A nanobody against a winged helix-turn-helix regulator

The starting design was a 120-residue nanobody that sat against a mostly helical surface of its target, a winged helix-turn-helix transcriptional regulator from Oscillospiraceae.

Target sequence: MGQEVLDAFWKSNDRIYNENTLLYHRLARACGLPDCAFWLLYTLRSEEAPLTQTQLSEQLSLPKQTVNSALKKLVEEGVLRLEAADGNLKNKRVCLTEAGEAFLRRTVDRVFGVESAAAARLTEEERSALVALSQKLLDAFRAETEAFLQTAAIGD

Starting nanobody: DVQLVESGGGLVQPGGSLRLSCAASGFTFSLYIMGWFRQAPGKEREFIGSILSADDFTFYAVSEKGRFTISRDNSKNTLYLQMNSLRPEDTAVYYCAAAKIKRGGVFDYWGQGTLVTVSS

Folding the sequences together gives this model.
Amino acid sequence: MGQEVLDAFWKSNDRIYNENTLLYHRLARACGLPDCAFWLLYTLRSEEAPLTQTQLSEQLSLPKQTVNSALKKLVEEGVLRLEAADGNLKNKRVCLTEAGEAFLRRTVDRVFGVESAAAARLTEEERSALVALSQKLLDAFRAETEAFLQTAAIGD
Amino acid sequence: DVQLVESGGGLVQPGGSLRLSCAASGFTFSLYIMGWFRQAPGKEREFIGSILSADDFTFYAVSEKGRFTISRDNSKNTLYLQMNSLRPEDTAVYYCAAAKIKRGGVFDYWGQGTLVTVSS
Repeated sequence: MGQEVLDAFWKSNDRIYNENTLLYHRLARACGLPDCAFWLLYTLRSEEAPLTQTQLSEQLSLPKQTVNSALKKLVEEGVLRLEAADGNLKNKRVCLTEAGEAFLRRTVDRVFGVESAAAARLTEEERSALVALSQKLLDAFRAETEAFLQTAAIGD
Repeated sequence: DVQLVESGGGLVQPGGSLRLSCAASGFTFSLYIMGWFRQAPGKEREFIGSILSADDFTFYAVSEKGRFTISRDNSKNTLYLQMNSLRPEDTAVYYCAAAKIKRGGVFDYWGQGTLVTVSS
């Protein structure tokens, strides 16, 4: 495979990733939310059961302090409330208030609608192929990353 | 059991109008994204548009802009498609579909379809 073909592949892959990120940032702004708060609410709305503060930090791959600061603001705004988990006052469950539920119906649910409408323009075969190829590339990158890190010290 | 039953299909002349209905049962209608699709003979199923439950916010495929209107009546568990200025290329089986409101919700429930024929 020629070097110019490989360069075009990586450049296109990077552009697609960056444009997707920008589109979600624009959607977060349309919801009236900073990115962290947007993804926090998006994650809560995607789950069938309330998440704890720790589970949110893990799912978002963000420091607990960052998540807790965003949660505090959303609680002050009346969107969320914190509920003590049975016997655990330090790792509370994050719940929507009635006002928060109404807010998400006008915001995050519309974002789910955008995602659903975009996905509906693909066939099932096209969606399956996209997932399969994306996973194949990720697996290869993980393997090469792990091998490299075993033989190299970055930032030592 | 989830059921979606389309009705209102039939033969219509070019330039005419038709209103399709989809009666839904077996799930909490107001908690789902409802959508319309169509499939012409020999072609893949095509997305027409969808409508959110809570605020009736709608999405349309660009190709259907201005001719088709999607609406829903949550009190009757019914989805509608108003089609105007019909053309022979609109001839297809029209399907009602439902998706749970969630990240990238896929339309998991489908009706049997209703045939629309646009012909002189």

Residues are numbered sequentially along each chain, not by an antibody scheme. All structures and binding effects here were computed, and would need confirming by experiment.

The binder's CDR2 gathered around target Arg110, with which Asp55 formed a salt bridge. CDR3 reached target Tyr42, Asp109 and Phe112 and made backbone hydrogen bonds to Glu115 and Ser116. Framework residues Phe37 and Phe47 covered target Ala120. Each variant was made from the best design so far, called the parent sequence, and compared with it.

The first variant combined R103L, G105A and F107V in CDR3. Arg103 had hydrogen-bonded to target Tyr42 and leaned on Phe112, the Gly105 backbone had bonded to target Ser116, and Phe107 had covered target Ala120. The replacements left the predicted hold far looser. No reliable pose emerged, so no single replacement could be blamed.

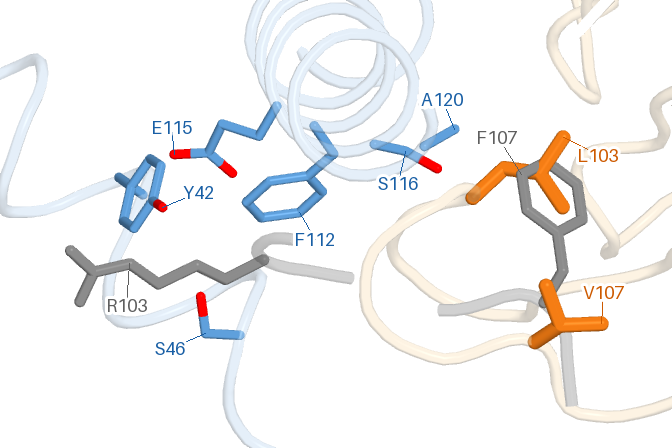
R103L and F107V, laid onto the parent's pose near target Tyr42, Phe112 and Ala120, with old side chains gray, new ones orange and target residues blue. Only one of the repeated predictions is pictured each time, with dashes for its possible hydrogen bonds; a bond that most other predictions lack is treated as absent in the text.

K102F replaced a CDR3 lysine that only grazed target Phe112. It was predicted to destabilize the complex. The phenylalanine merely brushed target Ser46 and Phe112, contacts that did not explain the loss.

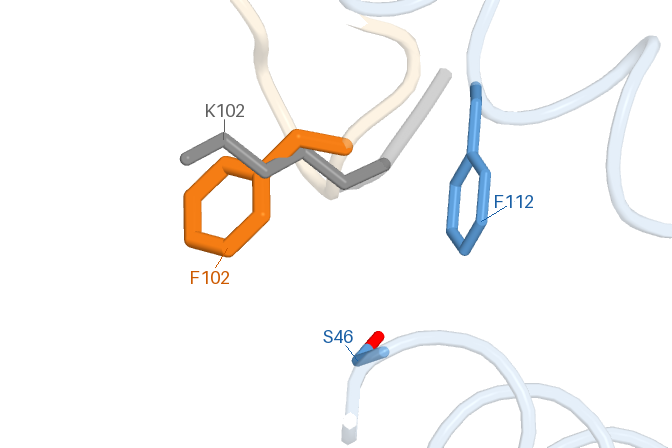
K102F beside target Ser46 and Phe112.

Next came A54V in CDR2 and I101S in CDR3, where the old residues rested on target Arg105 and Asp109, respectively. With both made, binding was expected to be far poorer. The binder could not be placed with confidence, and the pair alone did not reveal which replacement mattered.

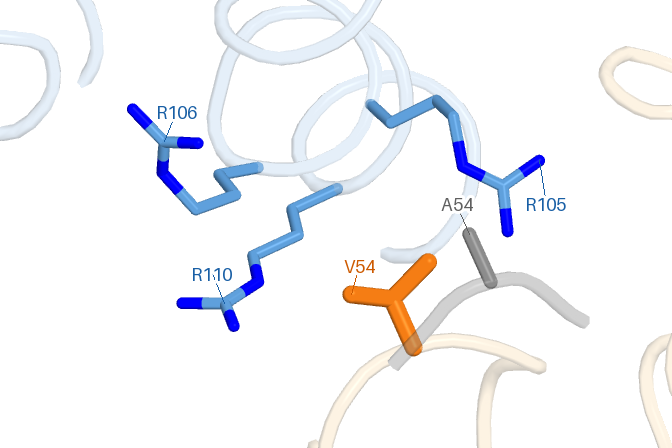
A54V near target Arg105, Arg106 and Arg110.

I101S was then paired with K102Y, changing the residues that met target Asp109 and grazed Phe112. According to the structural model, binding decreased greatly, and no dependable pose remained. Suspicion fell on the serine, which this variant shared with the previous one.

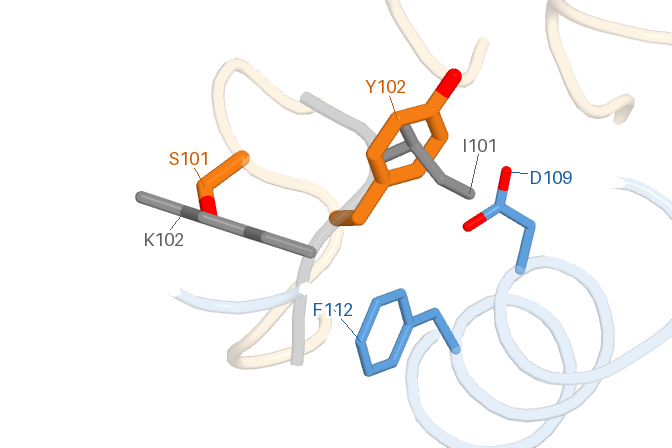
K102Y and I101S near target Asp109 and Phe112.

I101Y, K102L and R103L rewrote the CDR3 stretch facing target Asp109, Phe112 and Tyr42. The prediction was a large setback. Without a trustworthy pose, the added ring and the lost positive charges remained only possible causes.

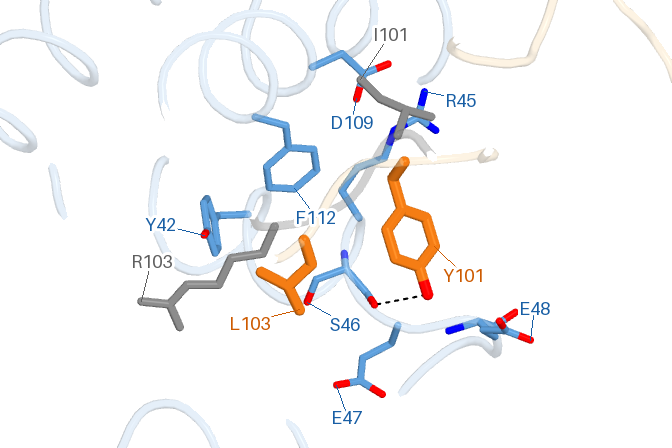
I101Y and R103L with target Tyr42, Asp109 and Phe112.

I33W in CDR1 came with L52Y in CDR2. Ile33 had skimmed target Gly113 and Ser116, while Leu52 had lain against target Asp109 and Arg110. Per the model, the pair probably lowered affinity sharply. No settled pose was found, perhaps because one or both rings lacked room against the helix.

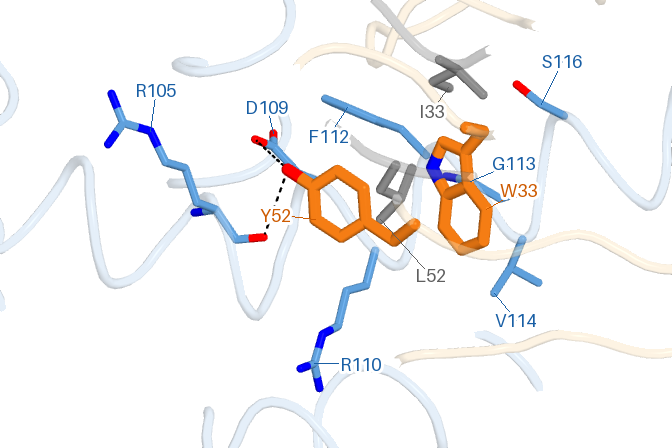
L52Y and I33W facing target Asp109, Arg110, Gly113 and Ser116.

F57D and R103S replaced a CDR2 ring resting on target Arg110 and the arginine that met target Tyr42 and Phe112. They left the modelled hold about as it was, and the parent sequence was retained. Asp57 formed a salt bridge with target Arg110, but Asp55 lost its own, Ala54 left target Arg105, and Ser103 found no lasting partner. The new bridge may have offset those losses.

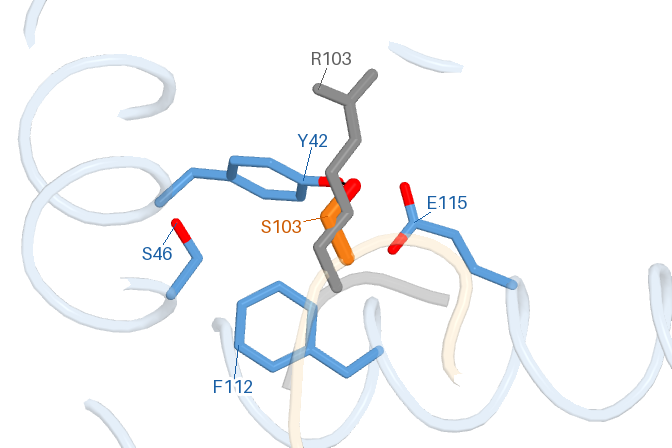
R103S near target Tyr42, Ser46, Phe112 and Glu115.

I101S was next made alone, shortening the side chain that lay on target Asp109. The computed complex was strongly destabilized, with no reliable pose. This replacement was therefore enough to account for both earlier losses that included it, and suggested that the position needed nonpolar bulk.

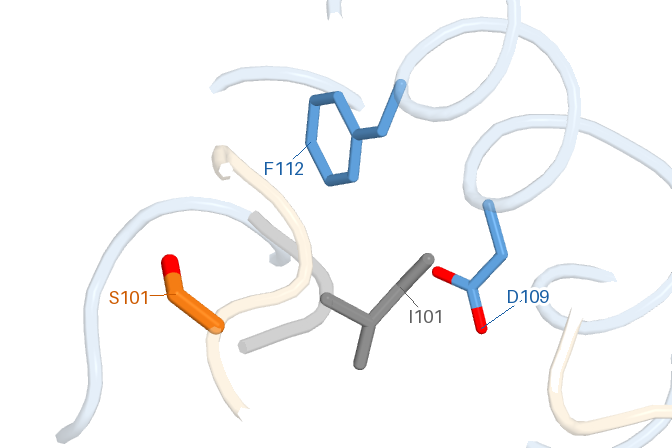
I101S beside target Asp109 and Phe112.

I33F, A54V and F107R spanned all three CDRs. Ile33 had brushed target Gly113 and Ser116, Ala54 had touched target Arg105, and Phe107 had covered target Ala120. With these replacements, binding was expected to be much poorer. The pose was uncertain, though a charged arginine would plausibly make a poor cover for alanine's methyl group.

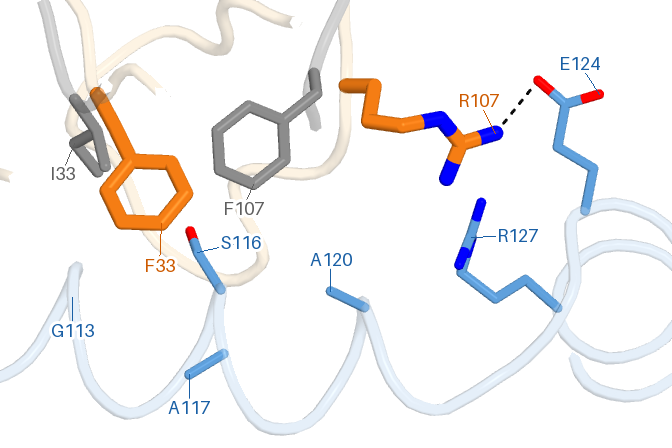
I33F and F107R near target Gly113, Ser116 and Ala120.

I101L exchanged the isoleucine on target Asp109 for its isomer. In the structural model this increased binding, and the variant became the parent sequence. Leu101 kept target Asp109 and also reached Phe112, while binder Val106 gained contact with target Arg127. Moving the branch one carbon outward apparently improved the fit while preserving nonpolar bulk.

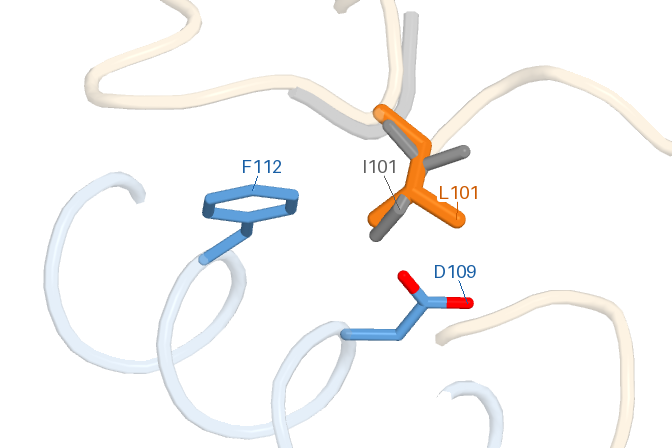
I101L beside target Asp109 and Phe112.

R103H, G105N and F107L followed. In the new parent sequence, Arg103 leaned on target Tyr42 and Phe112, Gly105 bonded to target Ser116, and Phe107 covered target Ala120. The computed result was a severe setback, without a credible pose. As in the first variant, loss of the flexible glycine or the aromatic ring may have been responsible.

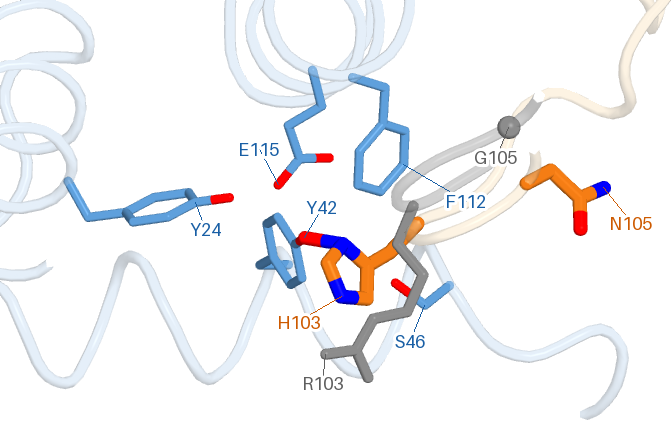
R103H and G105N near target Tyr42, Phe112 and Glu115.

S53P and D56G changed CDR2 residues with no lasting target contact, while K102R changed the lysine grazing target Phe112. Per the model, the set probably boosted affinity, and all three were carried forward. Contacts at these positions were unchanged and offered no explanation. Proline and glycine might have favored the bound loop shape, but no replacement was tested alone.

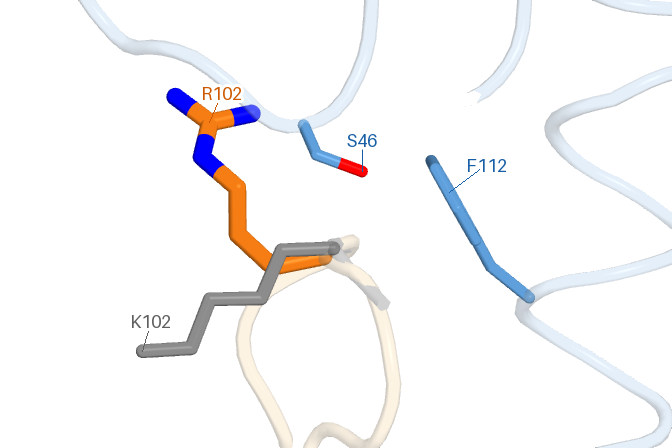
K102R near target Ser46 and Phe112.

L52F and F57A altered two CDR2 residues pressed against target Arg110. They left the predicted grip far weaker, and the binder had no dependable placement. Crowding at position 52, a gap at 57, or both could have disturbed the packing around that arginine.

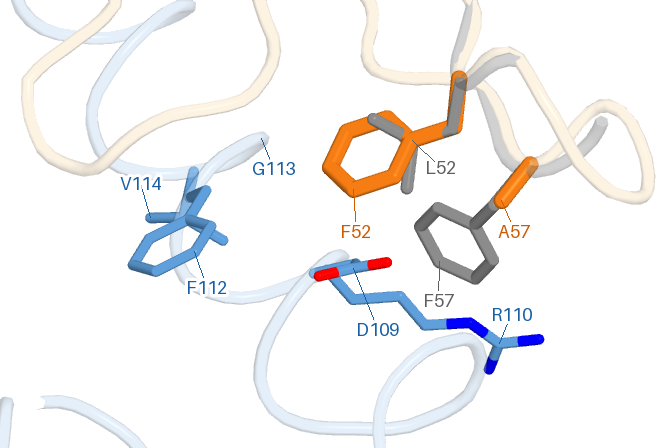
L52F and F57A, laid onto the parent's pose near target Asp109, Arg110 and Val114.

A54V returned with F59R, also in CDR2. Ala54 had touched target Arg105, and Phe59 had spread over target Gly113, Val114 and Ala117. The modelled complex was greatly destabilized. Val54 kept its contact, but Arg59 retained only target Ala117. Losing a flat ring over this nonpolar patch seemed the likelier cause, although valine could have contributed.

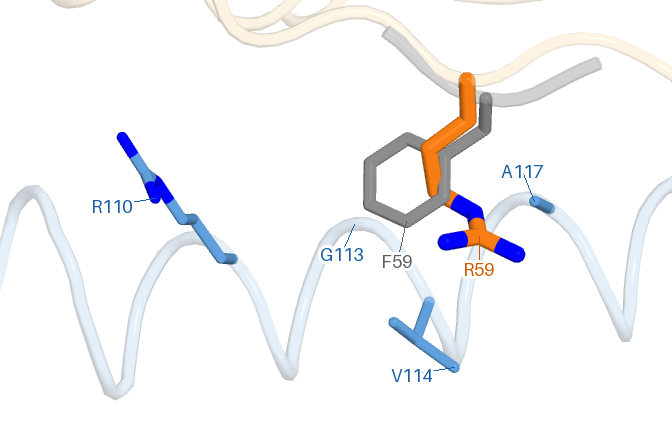
F59R facing target Gly113, Val114 and Ala117.

R103E and V106I changed CDR3 where Arg103 lay against target Tyr42, Ser46 and Phe112, and Val106 against target Arg127. With both made, binding was predicted to be better, and both were kept. Ile106 stayed on target Arg127, and binder Phe47 gained target Arg121. However, Glu103 sat near target Glu48 and Arg102 near target Arg45, both like-charge pairs. Better packing may have outweighed the repulsion, but neither replacement could be credited alone.

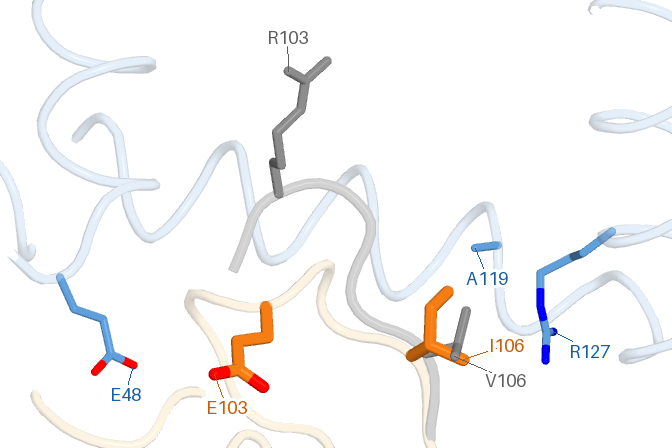
R103E and V106I with target Glu48, Ala119 and Arg127, the old binder laid onto the new pose.

This last variant was the best overall and was predicted to bind far better than the start. It carried S53P, D56G, I101L, K102R, R103E and V106I. Its confidently modelled interface also included salt bridges from binder Lys100 to target Glu48 and from binder Arg102 to target Glu101, which may have eased the nearby repulsions.

Final nanobody: DVQLVESGGGLVQPGGSLRLSCAASGFTFSLYIMGWFRQAPGKEREFIGSILPADGFTFYAVSEKGRFTISRDNSKNTLYLQMNSLRPEDTAVYYCAAAKLREGGIFDYWGQGTLVTVSS

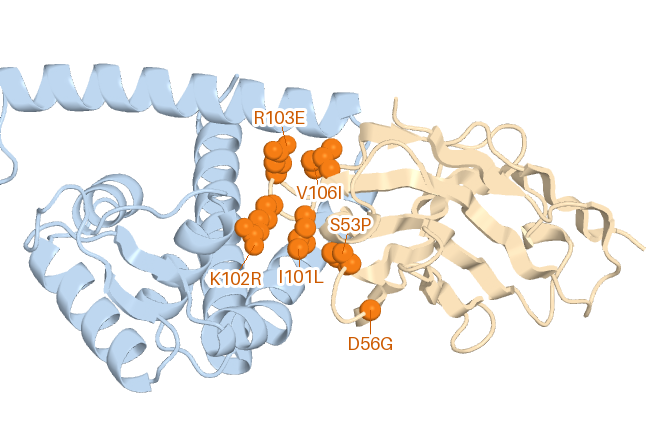
The whole final complex, with the target pale blue, the binder pale orange and side chains that differ from the start as orange spheres.

Overall, the predictions favored aromatic cover for the target's small helical residues, with binder Phe59 over Gly113, Val114 and Ala117, and binder Phe37, Phe47 and Phe107 around Ala120. The best designs held target Arg110 with Leu52, Phe57 and the acidic Asp55. In CDR3 they had leucine at 101, glycine at 105 bonding to target Ser116, and an aliphatic side chain at 106 against target Arg127, whereas arginine at 103 was dispensable. The predictions argued directly against serine at binder position 101 and phenylalanine at 102. Less certainly, since these came only in combinations, they discouraged large rings at 33 and 52, valine at 54, any side chain at 105, and removal of the rings at 59 and 107.